# Fitting a nanobody to a helix-and-loop site on a hemerythrin domain protein

The site posed a problem of mixed chemistry: a binder had to cover nonpolar patches on helices, accommodate the acidic and basic groups around them, and meet a proline-rich loop. The target was a hemerythrin HHE cation binding domain-containing protein from Nannocystis, and the binder was a nanobody. All structures and binding effects here were computed, not measured in a laboratory.

Target sequence: MASIFQHLREEHERLQRSIVRLRGVEPGADRVQPFNQLRRQYVAYARAAAGVLYSYLIHVKTTQQRALQGLEEHKRLEEHLLEAERVLTDDRHWRPTIASLCEELVRHLRDEERGLFSTARVALSDREATGLGACFAAERARLHGDLSNLTGNPPEPPAVGTRRMSIP

Starting nanobody: EVQLVESGGGLVQAGESLRLSCAASGSSGRFYATGWYRQPPGKQREGVAAINLFGIELYAESVKGRFAISKANAKNTVYLQMNSLRPEDTAVYYCKVLLRYDFYWGQGTQVTVSS

In silico complex, binder last:
């Protein structure tokens, strides 16, 4: 079974392709569908990562600071998406706003790969990473509106044991 | 907005048990994590236990084996079962939740353990 880090890399690749598509929209072409595709993919990705991975890492001393920062970055990106949606029909303002959003998103994805995920790989066992991977896949699909898991229940959590808590 | 209400605190003798509850109301949504924290007299607030959306449990070393966190999803409530209480467990206990990207705190409930 794929680890959470394999799943996250795959989602980053999908997001990058949607970013390229949205940024490549010609004047006068449909920008709403490419924007909605990016928004749906990002929201499903970001919320699943927060609920599955970040919710764990905020309690692990070595990853806590980066995880808290990442939650703030996800929040800012969702706010930026709302701003971009509001101006999507404004011919003068949509392109600069989309460019700004996409630059922030690309930077965030890169910082996740190089910072948080690098630290999390050291903090998680292979079994833990595989268990979180199953949880992430199920939660992302639920958020994206994919009902392939018809029970609506997340997969059984990994056997992670007890760890020392940090005070945030 | 989200409101958290802790209950179940009180005065008990060392060796006894208490069960704390944290009930959430307000905005609906899935809590990505719920944690219990405590502030002993004259000390900084410290983490006690946490449970995430998928049931993964974390404990401070000082309470491992004595405390158990659990949740009742249908009631949107998280519990802390505290067994074999010691005077050093005396503190104000706080519930904290992660809702999406934001943290919310309860008002706290006093737990006093006499020798």
């Amino acid at each position: 079974m794929a680890s959470i880090f394999q799943h996250l890399r795959e989602e980053h690749e999908r997001l990058q392709r949607s970013i390229v598509r949205l940024r490549g929209v010609e004047p006068g072409a449909d920008r709403v569908q490419p924007f909605n595709q990016l928004r749906r993919q990002y929201v499903a990705y970001a919320r699943a990562a927060a609920g599955v991975l970040y919710s764990y890492l905020i309690h692990v001393k070595t990853t806590q600071q980066r995880a808290l920062q990442g939650l703030e970055e996800h929040k800012r990106l969702e706010e930026h998406l709302l701003e971009a949606e509001r101006v999507l029909t404004d011919d003068r303002h949509w392109r600069p706003t989309i460019a700004s959003l996409c630059e922030e998103l690309v930077r965030h994805l890169r910082d996740e790969e190089r910072g948080l995920f690098s630290t999390a790989r050291v903090a998680l066992s292979d079994r833990e990473a595989t268990g979180l991977g199953a949880c992430f896949a199920a939660e992302r699909a639920r958020l994206h509106g994919d009902l392939s898991n018809l029970t609506g229940n997340p997969p059984e959590p990994p056997a992670v044991g007890t760890r020392r808590m940090s005070i945030p | 907005e989200v409101q958290l209400v802790e209950s179940g605190g009180g005065l008990v003798q060392a060796g006894e048990s208490l069960r704390l509850s944290c009930a959430a109301s307000g905005s609906s949504g899935r809590f990505y994590a719920t944690g219990w924290y405590r502030q002993p007299p004259g000390k900084q607030r410290e983490g006690v236990a946490a449970i995430n959306l998928f049931g993964i449990e974390l404990y401070a070393e000082s309470v491992k084996g004595r405390f158990a966190i659990s949740k009742a999803n249908a009631k949107n409530t998280v519990y802390l079962q505290m067994n074999s209480l010691r005077p050093e467990d005396t503190a104000v206990y706080y519930c904290k939740v992660l809702l999406r990207y934001d943290f919310y705190w309860g008002q706290g409930t006093q737990v006093t353990v006499s020798s």

Numbering is sequential along each chain and follows no antibody scheme. Each design was built on, and compared with, the best so far, called the working design.

## 1. E57->I

In CDR2, E57 only grazed the target's V160 and G161. Isoleucine was favored by the calculation and entered the working design. It made the same marginal contacts, while binder N52 gained packing against target S55. Removing the charge may have helped, but the contacts offered no clear explanation.

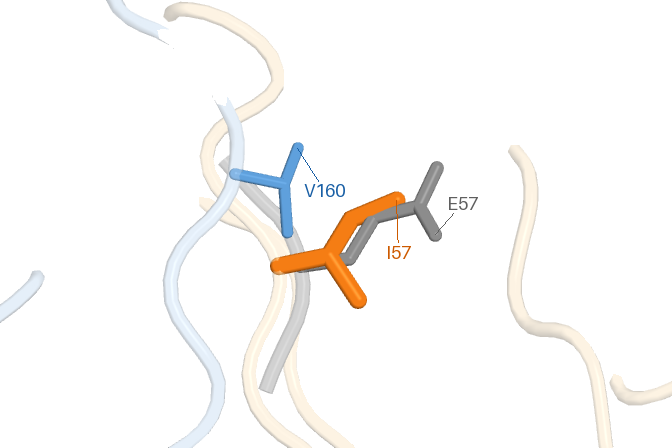
E57->I beside target V160, with the old side chain gray, the new one orange and the target blue. The close-ups each come from a single predicted structure, whose polar contacts are dashed; a bond that most other predictions lack is treated as absent in the text.

## 2. L58->F

L58 in CDR2 rested against target Y56, H59 and R163. Predicted affinity rose with phenylalanine, and the mutation was kept. F58 retained those partners and reached target M165, with some contacts shifting elsewhere. The larger ring probably filled the space between helix and loop more fully.

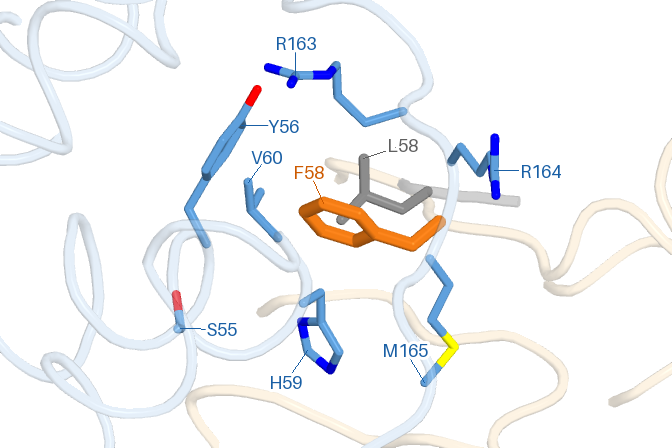
L58->F among target Y56, H59, R163 and M165.

## 3. F31->I

F31 in CDR1 had no lasting contact with the target. Isoleucine performed about equally in silico, so F31 stayed. The new side chain did not engage the target either, which likely explained the indifference.

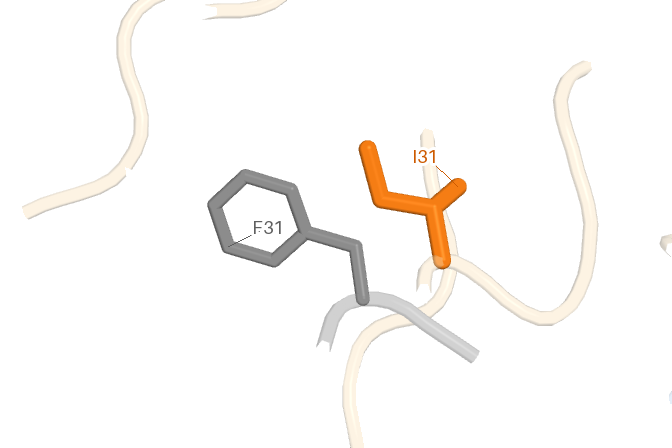
F31->I, with no target residue near enough to draw.

## 4. A33->D and D102->N

A33 in CDR1 brushed target S55 and H59, while D102 in CDR3 formed a salt bridge with target K75. Together the mutations were predicted to strengthen binding, and both were carried forward. D33 packed against H59 and hydrogen-bonded to it, and N102 held K75 through a hydrogen bond. The new bond to histidine was a plausible source of the gain, but neither mutation was tested alone.

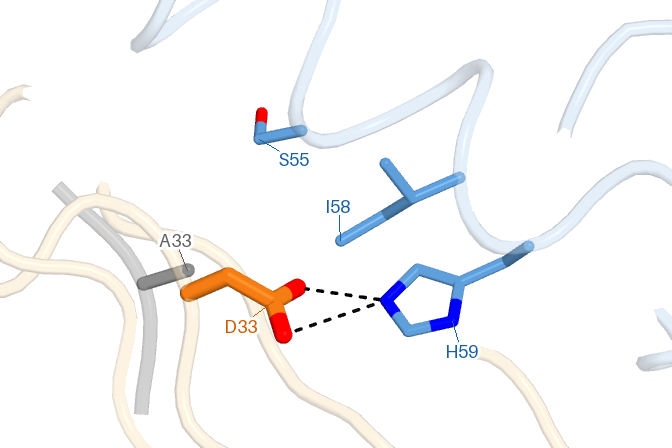
A33->D near target S55, I58 and H59.

## 5. I56->Y

The binder's I56, in CDR2, lay against target Y56 and M165. Tyrosine left predicted affinity essentially unchanged and was not adopted. It kept contact with target Y56 and exchanged M165 for L132, V160 and G161. Touching more of the target apparently brought no net benefit.

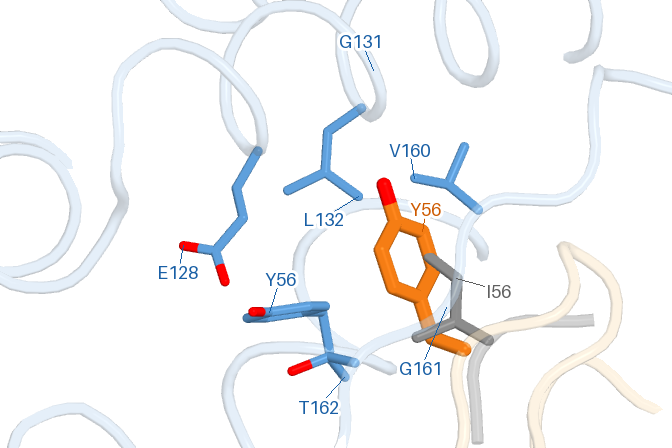
I56->Y with target Y56, L132, V160 and G161.

## 6. G55->S

G55 in CDR2 made glancing contact with target T162. The calculation had no real preference between glycine and serine, so glycine remained. The serine merely skimmed target E156, suggesting a peripheral position.

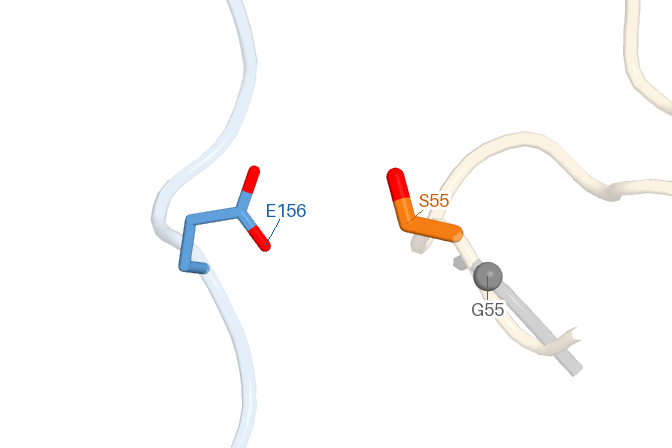
G55->S next to target E156.

## 7. F54->I

The ring of F54, in CDR2, touched target V52, C135, E139 and P157. The isoleucine design outperformed the working design in silico and replaced it. I54 kept V52 and C135 and met target P158, while binder N52 gained a hydrogen bond and packing with target S55. A smaller aliphatic group may have fitted this nonpolar patch better and let its neighbors settle.

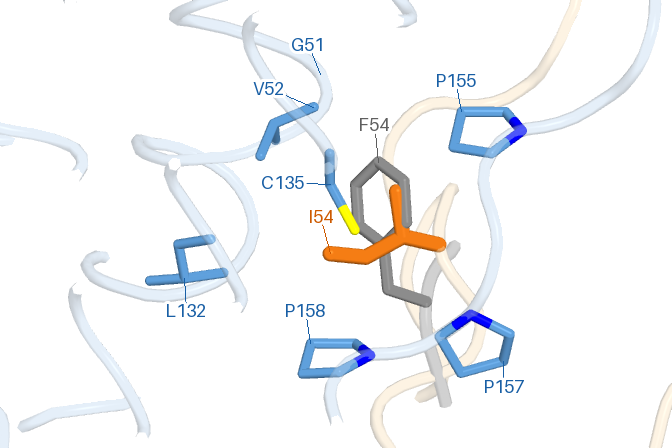
F54->I among target V52, C135, P157 and P158.

## 8. R30->Q

R30 in CDR1 formed a salt bridge with target E139 but also lay against the like-charged target R142. Predicted binding held level with glutamine, and R30 was retained. Q30 hydrogen-bonded to R142. That bond and the relief of repulsion may have offset the lost salt bridge.

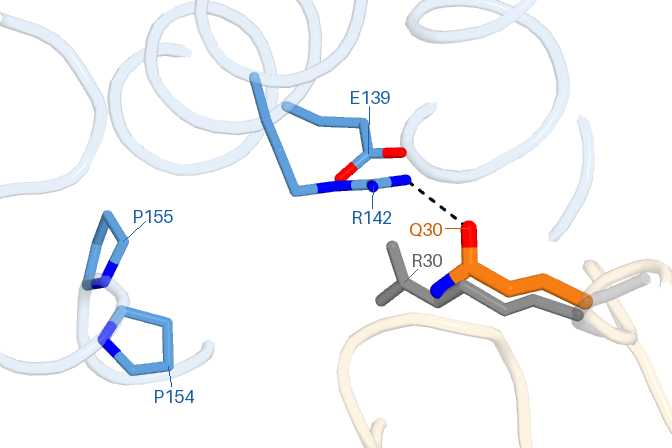
R30->Q near target E139 and R142.

## 9. I54->L

I54 in CDR2 sat against target V52, C135 and P158. Leucine roughly matched it in the calculation, leaving the working design unchanged. L54 touched V52 and C135, with P157 in place of P158. The patch seemed to accept an aliphatic side chain of this size with either branching pattern.

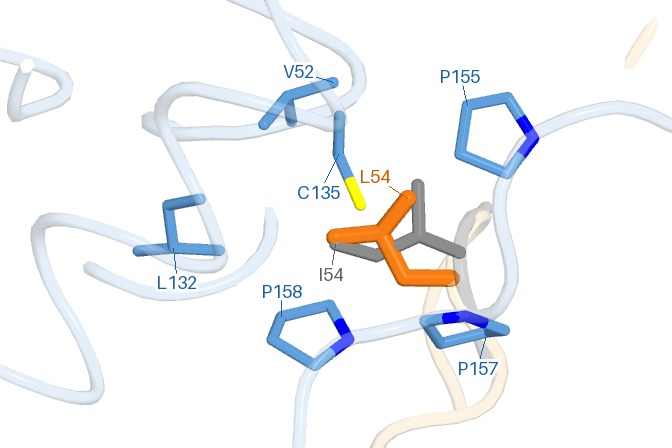
I54->L with target V52, C135, P157 and P158.

## 10. F58->Y

F58 in CDR2 contacted target Y56, H59, R163 and M165. Adding a hydroxyl was predicted to weaken binding, so phenylalanine stayed. The tyrosine lost contact with target Y56, and binder I57 lost its backbone hydrogen bond to target R163. Accommodating the polar group probably shifted the ring and disturbed the adjacent backbone pairing.

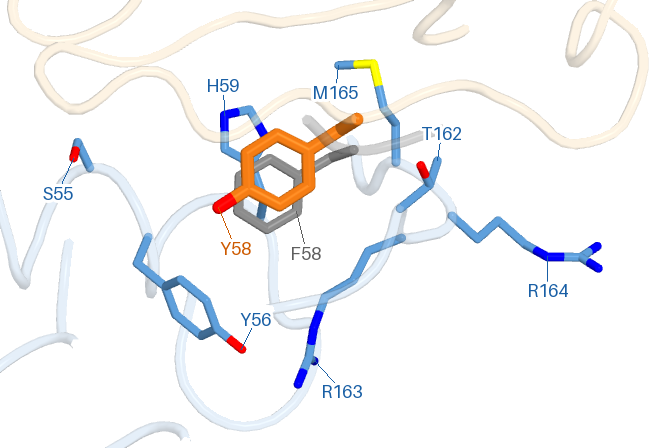
F58->Y among target Y56, H59, R163 and M165.

## 11. R30->W and Y101->S

R30 in CDR1 engaged target E139 and R142. Y101 in CDR3 nestled among target A50, L71, H74, K75 and E78, hydrogen-bonding to the last. Predicted affinity fell, and both mutations were dropped.

W30 moved onto target E156 and P157, S101 touched only K75, and binder N102 lost its hydrogen bond to that lysine. Serine was probably too small to replace the ring's packing. However, tryptophan was never tried alone at position 30, so the loss could not be assigned to either mutation.

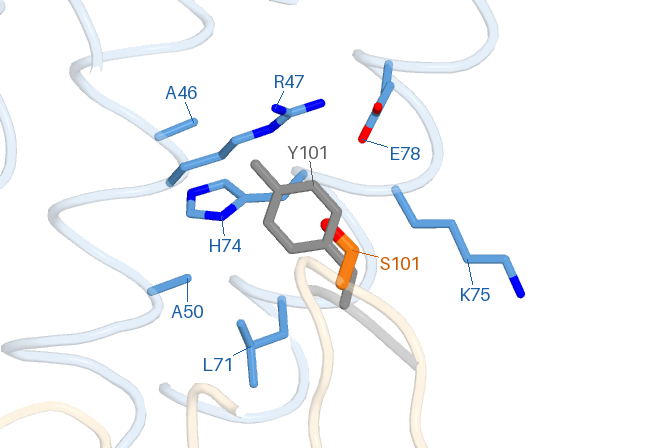
Y101->S with target A50, L71, H74, K75 and E78.

## 12. N52->L

N52 in CDR2 packed against target S55 and shared a hydrogen bond with it. Leucine was disfavored by the calculation and set aside. It touched target S55 and Y56, but its side chain could not hydrogen-bond, and binder D33, A50 and L53 lost some packing. New contacts elsewhere apparently did not compensate for depriving the target's hydroxyl of a polar partner.

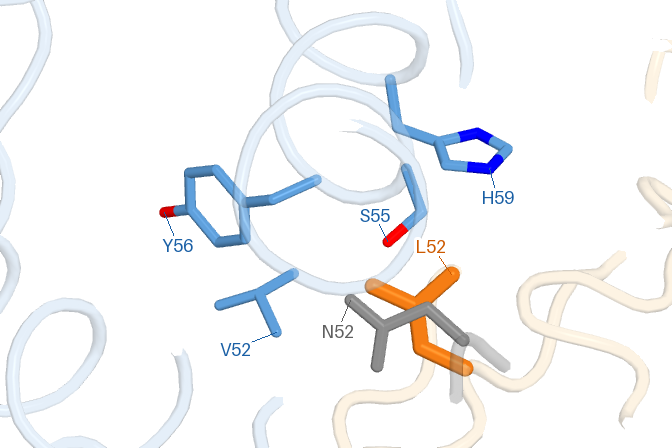
N52->L near target V52, S55, Y56 and H59.

## 13. Y32->W

Y32 in CDR1 covered target A50 and G51. Tryptophan made little difference to predicted affinity, and tyrosine was kept. W32 also reached target R47, but binder Y101 and F103 lost some packing and I57 lost its backbone bond to target R163. The gains and losses may have cancelled.

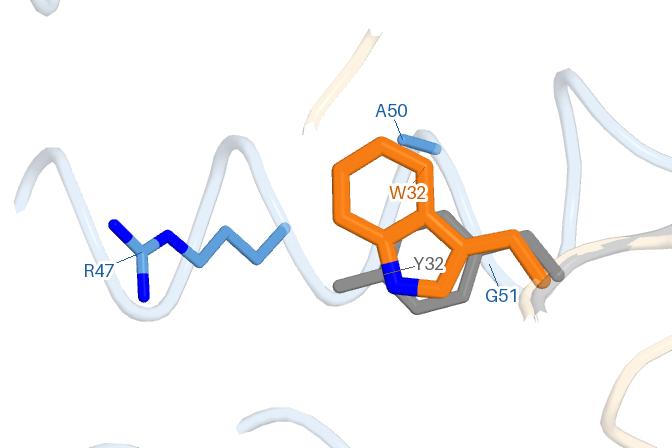
Y32->W beside target R47, A50 and G51.

## 14. Y59->F

Y59 in CDR2 leaned on target T162 and formed backbone hydrogen bonds with target R163 and M165. The phenylalanine design came out about even in silico and was not carried forward. F59 packed against target R164 and kept the backbone bond to M165. The hydroxyl seemed dispensable, consistent with an interaction made largely through the main chain.

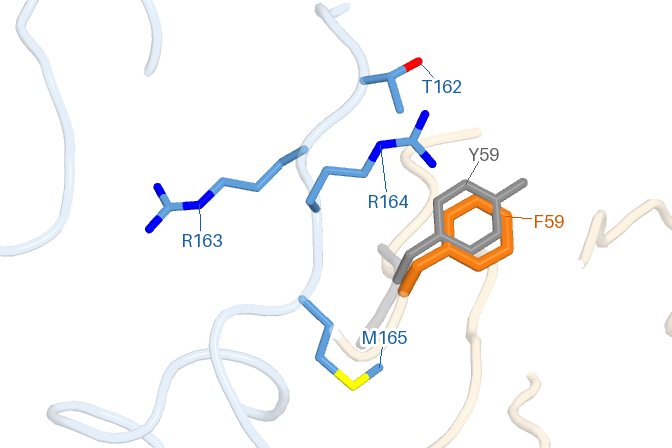
Y59->F alongside target T162, R163, R164 and M165.

## 15. L53->Y

L53 in CDR2 rested on target G51. The tyrosine design underperformed in silico, so leucine remained. Y53 kept G51, reached target P154 and hydrogen-bonded to target E139. These added contacts did not explain the decline, although the bulkier ring may have carried a cost in strain or desolvation.

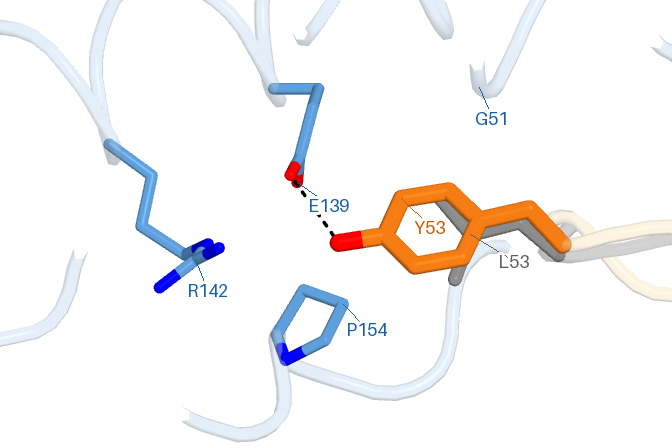
L53->Y near target G51, E139, R142 and P154.

## The final design

Design 7 was the best overall, carrying A33->D, F54->I, E57->I, L58->F and D102->N. It far outperformed the starting nanobody in silico, and its interface was predicted with confidence.

Final sequence: EVQLVESGGGLVQAGESLRLSCAASGSSGRFYDTGWYRQPPGKQREGVAAINLIGIIFYAESVKGRFAISKANAKNTVYLQMNSLRPEDTAVYYCKVLLRYNFYWGQGTQVTVSS

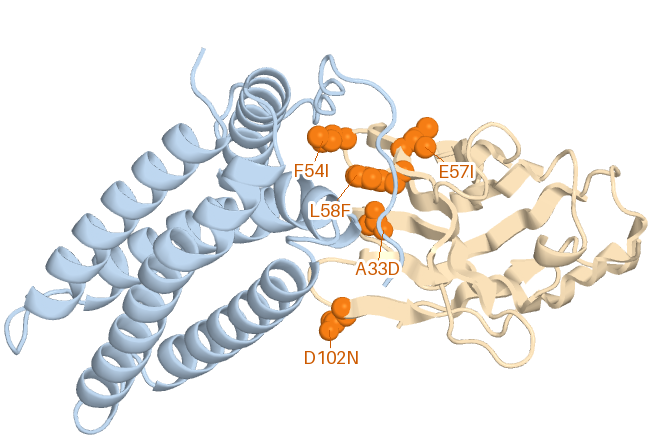
The final complex, with the target pale blue, the binder pale orange and side chains that differ from the start as orange spheres.

## What the predictions favored

CDR2 carried much of the modelled interface. The predictions favored isoleucine or leucine at binder position 54 against target V52 and C135, asparagine at 52 to bond with target S55, and phenylalanine at 58 between helix and loop. Binder I57 and Y59 paired with that loop's backbone, with isoleucine preferred over glutamate at 57.

In CDR3, the aromatic Y101 and F103 covered the helical surface around target L71. Binder D33 and N102, favored as a pair, supplied polar partners for target H59 and K75. The single mutations tried at binder positions 30, 31, 32, 55, 56 and 59 were tolerated without predicted gain.

The calculations argued against the aromatic residues tried at binder positions 53 and 54, a ring hydroxyl at 58, leucine at 52, and tryptophan at 30 combined with serine at 101. Overall, they favored matching side-chain size and polarity to each patch over simply adding contacts.